Side-chain swaps in an antibody Fv modelled against an archaeal DUF1805 protein

The target was a DUF1805 domain-containing protein from Archaea, or possibly one domain of it. Its site centred on two strands near the N-terminus and the short loop joining them.

Target sequence: MIQIENLSVEGEIYTGIKIDTKPAPIVLITGKKGFLMCGYLNMEAADKTGASAVSISGVNTFDDLLNKDVVKISAKARESGVKEGMKGREALRFL

Starting Fv: VH: QVQLVESGGGLVQPGGSLRLSCAASGFTLSDSATSWVRQAPGKGLEWVSAISGSSGRIYYADSVKGRFTISRDNSKNTLYLQMNSLRAEDTAVYYCARLDDRRIDSNAFDVWGQGTLVTVSS VL: QSALTQPASVSGSPGQSITISCTGTSSDIGGYNFVSWYQQHPGKAPKLMIYGVSKRPSGVSNRFSGSKSGNTASLTISGLQAGDEADYYCSSPLGNNAAQVFGTGTKVEIK

Backbone model:
């Protein structure tokens, strides 16, 4: 199953995408110019394309992405102000 | 106890200026988006302006763009609306309202102030 | 920015059901699942009755229900009571940001 949802975070509207892959789903939230994603994100690829992206481990839901700590950060996302240990919702304002 | 209280309304001549305030208590104003919404006498609700949560992004209705300025002072937990070049059609009760910040499936005004009346008349 | 279109008034008898329509475009009602409905009694601030198209806040009677199809949202009030006599407004985001749009308003009359 593929879920595409509008998500309201501090009054801004983002798009969440969840694909029910095994053994864990692919889950991401698109930001204004970047995105947050589950641990399936290839960060080397994100850096090569100049993507503003972060990864968050151990997530199954959109709320998991928003409420858990960022663990990997692309170079462009770091330039925008994202730091390790931010919650996904905090990082999202830079993306 | 979550509350919003507007103030600063009054009588002003066309072309004049006025600054409205909205004091928030029981929640942190910068954690949510907050709007000004107005209602002309005998008319419906009209969205005027918003400032988002921690990102501080600002939006205006076309009818007020260039004349009104929304701002927020986080140290006072207070929202402002600076209204310049006022016109008769700006006469309304002005509400501040919080967009619910607790749930990703909610995008609705869950807290409203009592309103403050602005009258623009010669 | 055009207001969302609502009928000027709807009337019903005590105990009946009524439905209020709210029509917009693909940029608002049709684009997001965030339709909200507000009740306003004379001289009072609006009160949130429905959010997320069909969800009720705590303390709002299950007599109030919401739905949406395409660019049109609907509020249904069942078991009409005298206290339901008020103005009702729909609202939607206007884009992927904090900008909003309200409906023109509907006066509900109990006869």
């Amino acid at each position: 199953m593929i879920q595409i949802e509008n998500l309201s975070v501090e009054g801004e509207i983002y798009t969440g995408i969840k694909i029910d892959t095994k053994p864990a789903p692919i889950v991401l939230i698109t930001g204004k110019k970047g995105f947050l994603m589950c641990g399936y994100l290839n960060m080397e690829a994100a850096d090569k394309t100049g993507a503003s992206a972060v990864s968050i481990s151990g997530v199954n839901t959109f709320d998991d992405l928003l409420n858990k700590d960022v663990v990997k950060i692309s170079a462009k996302a770091r330039e925008s102000g994202v730091k390790e240990g931010m919650k996904g919702r905090e990082a999202l304002r830079f993306l | 106890q979550v509350q919003l209280v507007e103030s600063g309304g009054g009588l002003v001549q066309p072309g004049g200026s006025l600054r409205l305030s909205c004091a928030a208590s029981g929640f942190t104003l910068s954690d949510s988006a907050t709007s000004w919404v107005r209602q002309a006498p005998g008319k419906g609700l009209e969205w005027v302006s918003a400032i988002s949560g921690s990102s501080g992004r600002i939006y205006y209705a076309d009818s007020v763009k260039g004349r009104f300025t929304i701002s927020r002072d986080n140290s006072k937990n207070t929202l402002y609306l600076q209204m310049n070049s006022l016109r008769a059609e700006d006469t309304a009760v002005y509400y501040c309202a919080r967009l619910d910040d607790r749930r990703i499936d909610s995008n609705a005004f869950d807290v409203w102030g009592q309103g403050t009346l602005v009258t623009v008349s010669s | 920015q055009s207001a969302l279109t609502q009928p000027a008034s709807v009337s019903g008898s005590p105990g009946q059901s009524i439905t209020i329509s709210c029509t917009g475009t693909s940029s608002d009602i049709g684009g997001y699942n965030f339709v909200s409905w507000y009740q306003q009694h004379p001289g009072k601030a609006p009160k949130l009755m429905i959010y997320g198209v069909s969800k009720r806040p705590s303390g709002v009677s299950n007599r109030f229900s919401g739905s949406k199809s395409g660019n049109t949202a609907s509020l249904t009030i069942s078991g009409l009571q005298a206290g339901d006599e008020a103005d009702y407004y729909c609202s939607s985001p206007l884009g992927n940001n904090a900008a909003q749009v309200f409906g023109t308003g509907t006066k509900v009359e109990i006869k």

All structures were computed rather than measured, and every statement about binding was a prediction drawn from the modelled interface. Numbering ran sequentially along each chain. Antibody residues are marked VH or VL, and unmarked residues belong to the target. Each mutant was made from, and compared with, the current lead, initially the starting Fv.

The first mutant combined VH p.Ser106Asn with VL p.Pro93Gln. The serine's backbone had hydrogen-bonded to target Ser8, and the proline had rested against Ile13. Predicted binding was much weaker. The glutamine still met Ile13, but both VH Asn106 and VH Ile104 lacked the earlier backbone bonds to Ser8, suggesting that CDR-H3 had slipped from the strand.

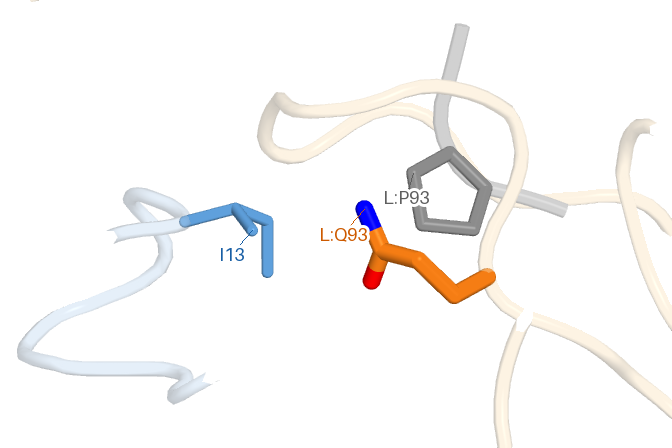
VL p.Pro93Gln beside target Ile13, with the old side chain in gray, the new one in orange and the target in blue. Only one of the repeated predictions is pictured each time, with dashes for its possible hydrogen bonds; the description keeps to bonds found in a majority of the models.

Next, VH p.Gly53Ser and VL p.Ala98Ser replaced residues that had bonded backbone to backbone with the target loop, at Glu10 and Gly11 respectively. The pair weakened predicted binding. Both serines formed side-chain hydrogen bonds, but these apparently did not repay the loss of the main-chain bonds, including that from VH Ser54 to Glu10.

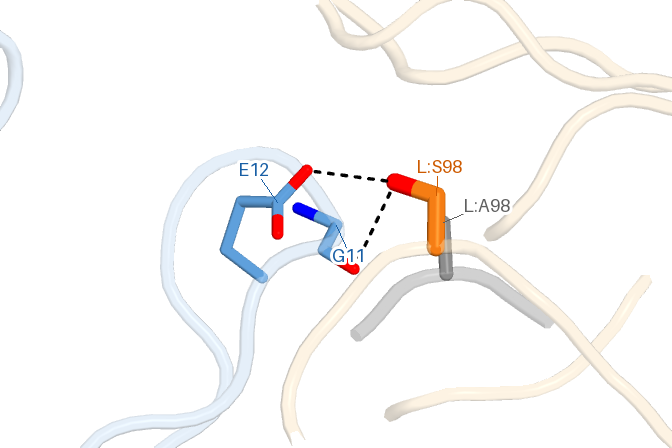
VL p.Ala98Ser with target Gly11 and Glu12.

VH p.Ala33Leu enlarged a CDR-H1 residue that had only grazed Glu10 and Gly11. Predicted binding was essentially unchanged. The leucine settled against Gly11 and VH Arg57 gained a salt bridge to Glu12, gains perhaps cancelled by lost backbone bonds to Glu10 and Gly11.

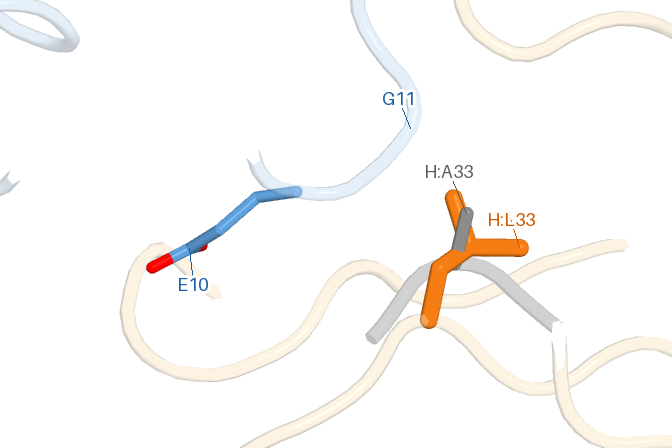
VH p.Ala33Leu with target Glu10 and Gly11.

In CDR-L3, VL p.Asn97Trp altered a residue at the fringe of Gly11, Glu12 and Ile13. Weaker predicted binding followed. The indole lay against Lys32, while neighbouring VL Asn96 lost its backbone bond to that lysine, so the bulky ring may have displaced a useful polar contact.

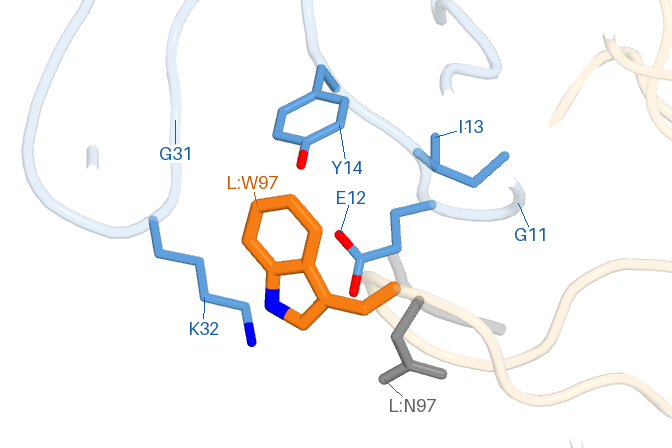
VL p.Asn97Trp with target Gly11 to Tyr14, Gly31 and Lys32.

VH p.Gly53Ala was paired with VH p.Leu99Pro. The glycine had bonded to the Glu10 backbone, whereas the leucine had scarcely reached Gly11. This mutant was predicted to bind more weakly. Alanine touched Glu10 without that bond, proline made no lasting contact, and VH Asn107 let go of Ser8. Either swap could have been responsible.

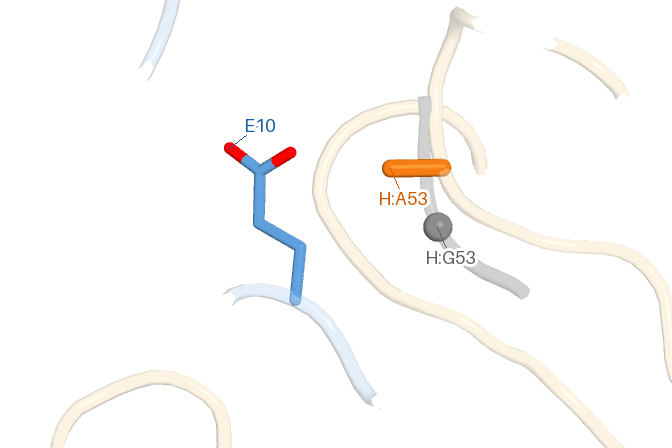
VH p.Gly53Ala with target Glu10.

Another mutant joined VH p.Ala33Arg, at the edge of Glu10 and Gly11, to VL p.Asn96Ala, where the asparagine had contacted Ile13 and made backbone bonds to Ile13 and Lys32. Predicted binding stayed about level. Arginine reached Gly11, alanine disengaged, and VH Gly53 lost its bond to Glu10. New backbone bonds from VH Ser55 to Glu10 and VL Asn33 to Asn6 may have compensated. The starting Fv remained the current lead.

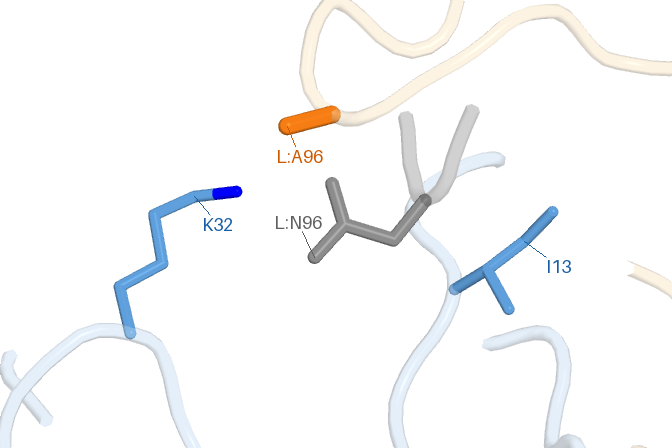
VL p.Asn96Ala with target Ile13 and Lys32.

VH p.Asp105Tyr and VL p.Ala98Pro came together. The CDR-H3 aspartate had lacked a stable partner, and the alanine had touched Gly11 and bonded to its backbone. Predicted binding was stronger, and this mutant became the current lead. Tyrosine lay across Glu5 and Leu7, VH Ile104 reached Leu66, and proline stayed against Gly11, although it had no amide hydrogen to donate. Surface newly buried by the aromatic ring was a plausible cause, but neither swap was tested alone.

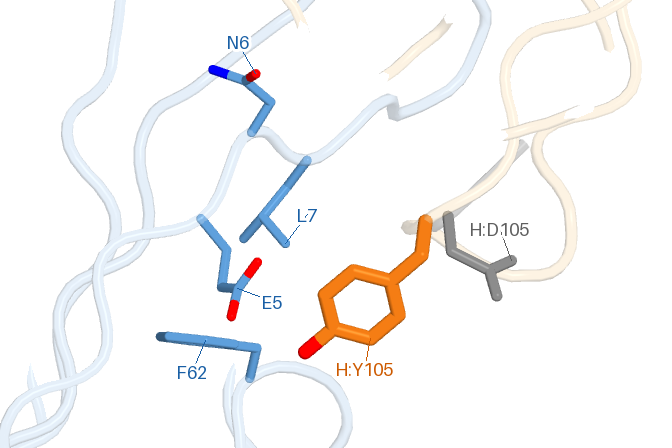
VH p.Asp105Tyr with target Glu5, Asn6, Leu7 and Phe62.

VH p.Gly53His placed a ring at the CDR-H2 position that had paired with the Glu10 backbone. The swap gave weaker predicted binding. Histidine leaned on Glu10, but the backbone pairing disappeared, as did the bonds from VH Ser54 to Glu10. The added bulk probably held the two loops apart.

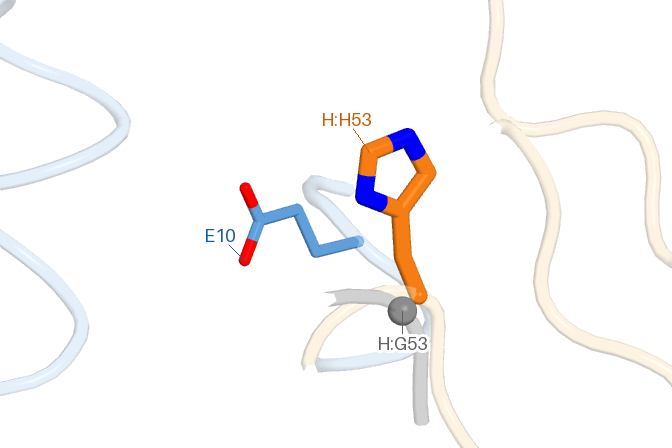
VH p.Gly53His with target Glu10.

The following mutant carried VH p.Ile104Thr and VL p.Gly31Asn. The isoleucine had sat among Leu7, Phe62 and Leu66 and bonded to the Ser8 backbone, while the glycine had brushed Asn6. Predicted binding grew stronger, and both swaps entered the current lead. Threonine traded the isoleucine's contacts for a hydrogen bond to Asp63, on a target helix. The asparagine remained peripheral, but adjacent VL Tyr32 now met Asn6. Either a hydroxyl suited to the acidic neighbour or a better-seated CDR-L1 could have explained the gain.

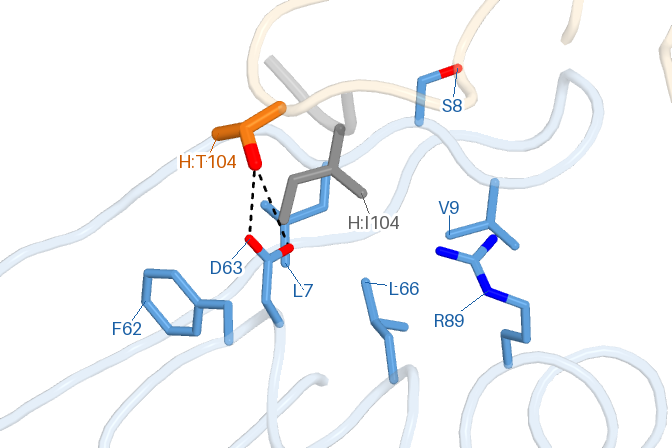
VH p.Ile104Thr with target Leu7, Ser8, Phe62, Asp63 and Leu66.

VH p.Gly53Val put a branched side chain on the backbone partner of Glu10. Binding was predicted to be weaker. Valine pressed against Glu10, yet neither it nor VH Ser54 hydrogen-bonded to that residue, consistent with crowding at the turn. VH Thr104 also lost its bond to Asp63.

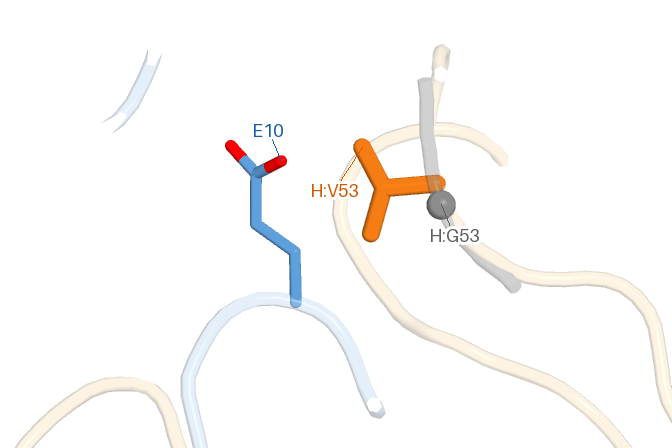
VH p.Gly53Val with target Glu10.

VH p.Arg57Gly was combined with VL p.Tyr32Ile. The arginine had bonded to the Arg93 backbone while lying near the like-charged Lys32, and the tyrosine had covered Asn6 and Ile13. Together they weakened predicted binding. Glycine hardly reached Glu12, and isoleucine retained only Asn6. The lost contacts seemingly outweighed any relief of charge repulsion.

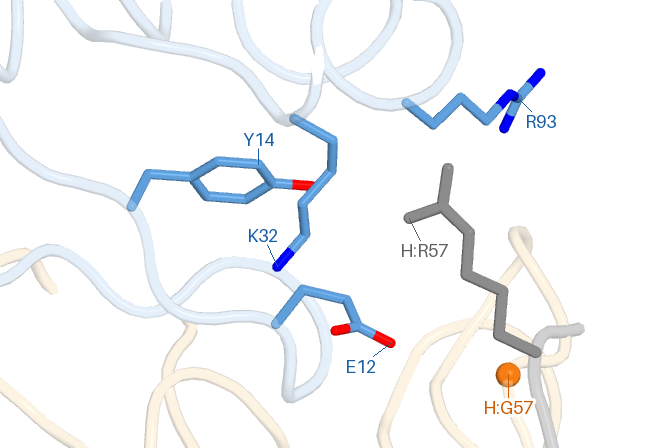
VH p.Arg57Gly with target Glu12, Tyr14, Lys32 and Arg93.

VH p.Tyr59Asn and VL p.Pro98Gln replaced a tyrosine that had both flanked and hydrogen-bonded Glu12, and a proline that had rested on Gly11. Predicted binding came out weaker. Glutamine bonded to Gly11 and Glu12, but the shorter asparagine fell out of contact and VH Gly53 lost its bond to Glu10. The new polar contacts were probably a poor substitute for those given up.

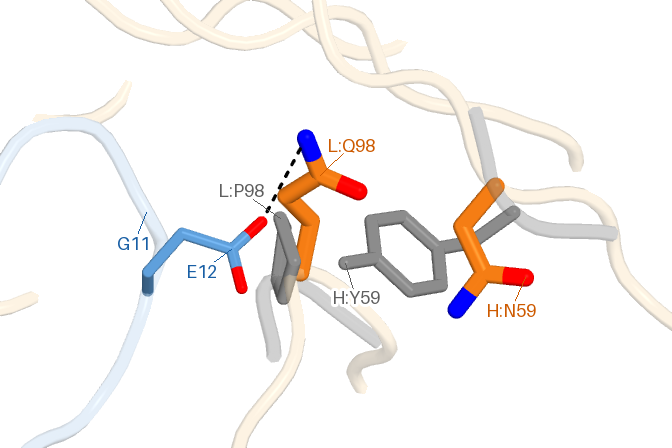
VL p.Pro98Gln and VH p.Tyr59Asn with target Gly11 and Glu12.

With VH p.Gly53Asp, an acid replaced the glycine bonded to the Glu10 main chain. Predicted binding was far weaker. The aspartate sat against the similarly charged Glu10, and the hydrogen bonds from this position and VH Ser54 to that residue were lost. Repulsion likely compounded the crowding.

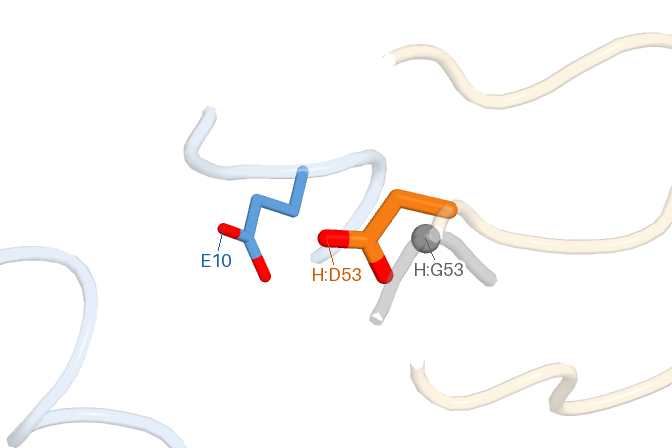
VH p.Gly53Asp with target Glu10.

The reversion VH p.Thr104Ile was made alongside VL p.Phe34Trp. Threonine had bonded to Asp63, and phenylalanine had spanned Asn6, Leu7, Ser8 and Ile13. The result was weaker predicted binding. Isoleucine regained Leu7, Leu66 and the Ser8 backbone, tryptophan covered the same residues as phenylalanine, and VL Asn33 lost its bond to Asn6. Losing Asp63 or accommodating the larger ring may have been costly, but the two could not be separated.

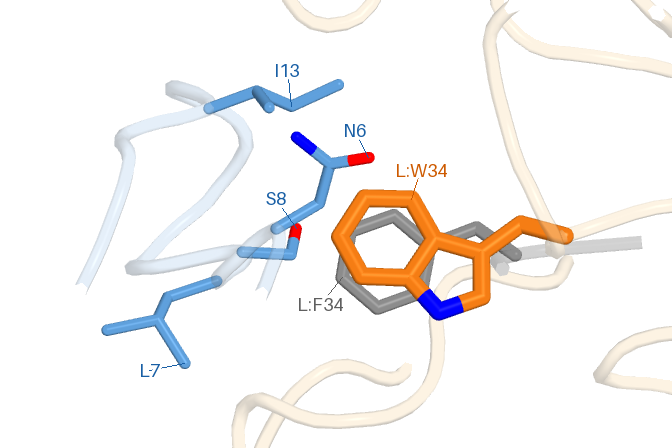
VL p.Phe34Trp with target Asn6, Leu7, Ser8 and Ile13.

VH p.Gly53Arg brought a positive charge to the position paired with the Glu10 backbone. This made predicted binding much weaker. Arginine formed a salt bridge with Glu10, but it also approached Arg89, and the backbone bonds to Glu10 vanished along with bonds from VH Asp101 to Ser8 and Val9. A complementary charge apparently could not offset poor fit and nearby repulsion.

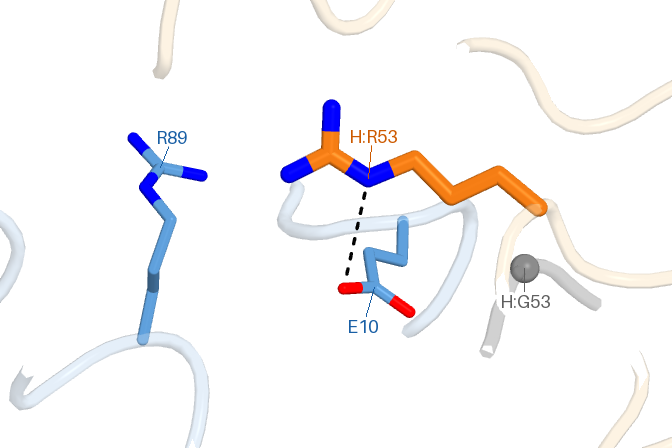
VH p.Gly53Arg with target Glu10 and Arg89.

VH p.Asn107Thr was coupled with VL p.Gly95Asn. The CDR-H3 asparagine had touched and hydrogen-bonded Ser8, and the glycine had skimmed Ile13. Far weaker binding was predicted. Both new residues made only marginal contact, and VH Asp101 lost its hold on Ser8 and Val9. Threonine may have been too short to support this polar network, although the VL swap could also have contributed.

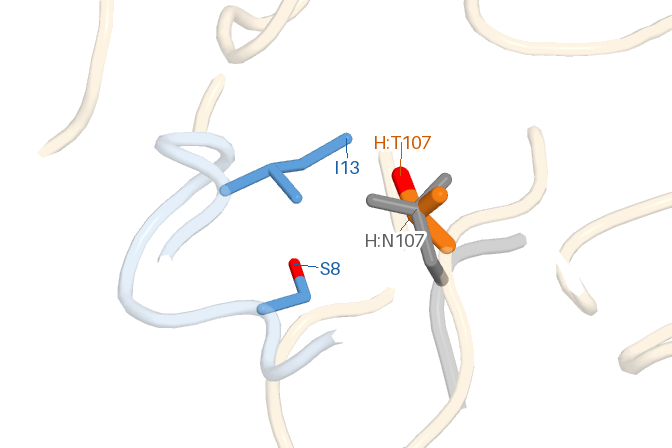
VH p.Asn107Thr with target Ser8 and Ile13.

VL p.Tyr32Asp and VL p.Gly95Tyr removed the ring lying on Asn6 and Ile13 and added one where glycine had just reached Ile13. Predicted binding was much weaker, and the complex could not be modelled reliably. No new contacts could therefore be assigned, and lost packing or crowding near Ile13 remained conjecture.

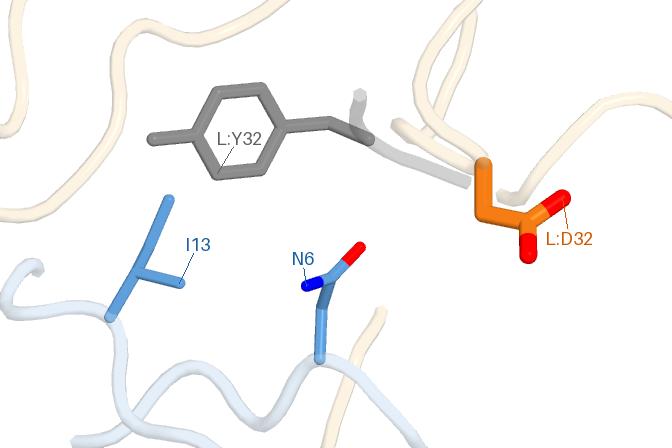
VL p.Tyr32Asp, laid onto the earlier design's pose, with target Asn6 and Ile13.

VH p.Asn107Arg lengthened the side chain that had lain against Ser8 and hydrogen-bonded to it. Predicted binding became stronger, making this mutant the current lead. Arginine preserved the Ser8 contacts while extending to Ile13 and bonding to the Gly11 backbone, and the backbone bond to Asn6 passed from VL Asn33 to VL Asn31. Its long aliphatic stem and hydrogen-donating tip probably allowed it to bridge both strands.

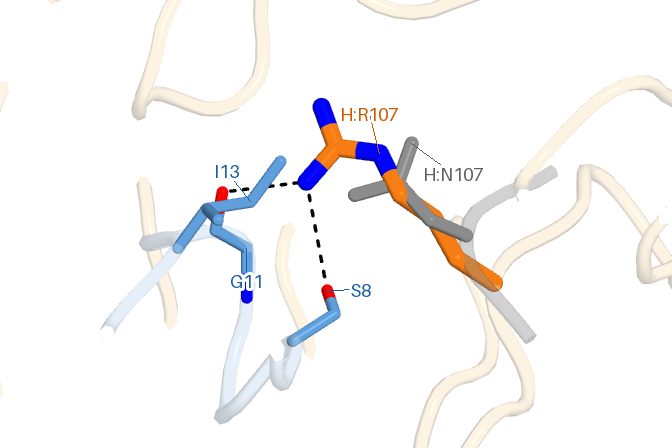
VH p.Asn107Arg with target Ser8, Gly11 and Ile13.

That mutant was the best overall, with far stronger predicted binding than the starting Fv and a confidently modelled interface. It carried VH p.Ile104Thr, VH p.Asp105Tyr, VH p.Asn107Arg, VL p.Gly31Asn and VL p.Ala98Pro.

Final Fv: VH: QVQLVESGGGLVQPGGSLRLSCAASGFTLSDSATSWVRQAPGKGLEWVSAISGSSGRIYYADSVKGRFTISRDNSKNTLYLQMNSLRAEDTAVYYCARLDDRRTYSRAFDVWGQGTLVTVSS VL: QSALTQPASVSGSPGQSITISCTGTSSDIGNYNFVSWYQQHPGKAPKLMIYGVSKRPSGVSNRFSGSKSGNTASLTISGLQAGDEADYYCSSPLGNNPAQVFGTGTKVEIK

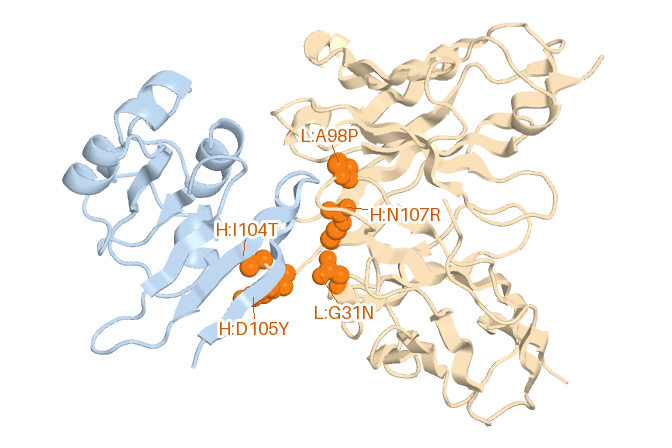
The final complex, with the target in pale blue, the Fv in pale orange and side chains that differ from the start as orange spheres.

Overall, the predictions favored close hydrogen bonding from target Ser8 to Glu12, flanked by aromatic packing. In CDR-H3 this meant VH Asp101 along Ser8 to Gly11, a small hydroxyl residue at VH 104 facing Asp63, a tyrosine at VH 105 over Glu5, Leu7 and Phe62, and a long hydrogen-bond donor at VH 107. Only the arginine there was shown to help as a single swap. In CDR-H2, VH Gly53 and VH Ser54 held Glu10 while VH Tyr59 engaged Glu12. VL Tyr32 and VL Phe34 covered Asn6 and Ile13, with compact prolines at VL 93 and VL 98 against Ile13 and Gly11.

The predictions most clearly disfavored a side chain at VH 53, where every replacement broke the backbone pairing with Glu10 and either charge was especially costly. Tryptophan at VL 97 was also unfavorable, and enlarging VH 33 brought no evident gain. On the less certain evidence of paired swaps, they also argued against removing the interface tyrosines or loosening the polar network around Ser8.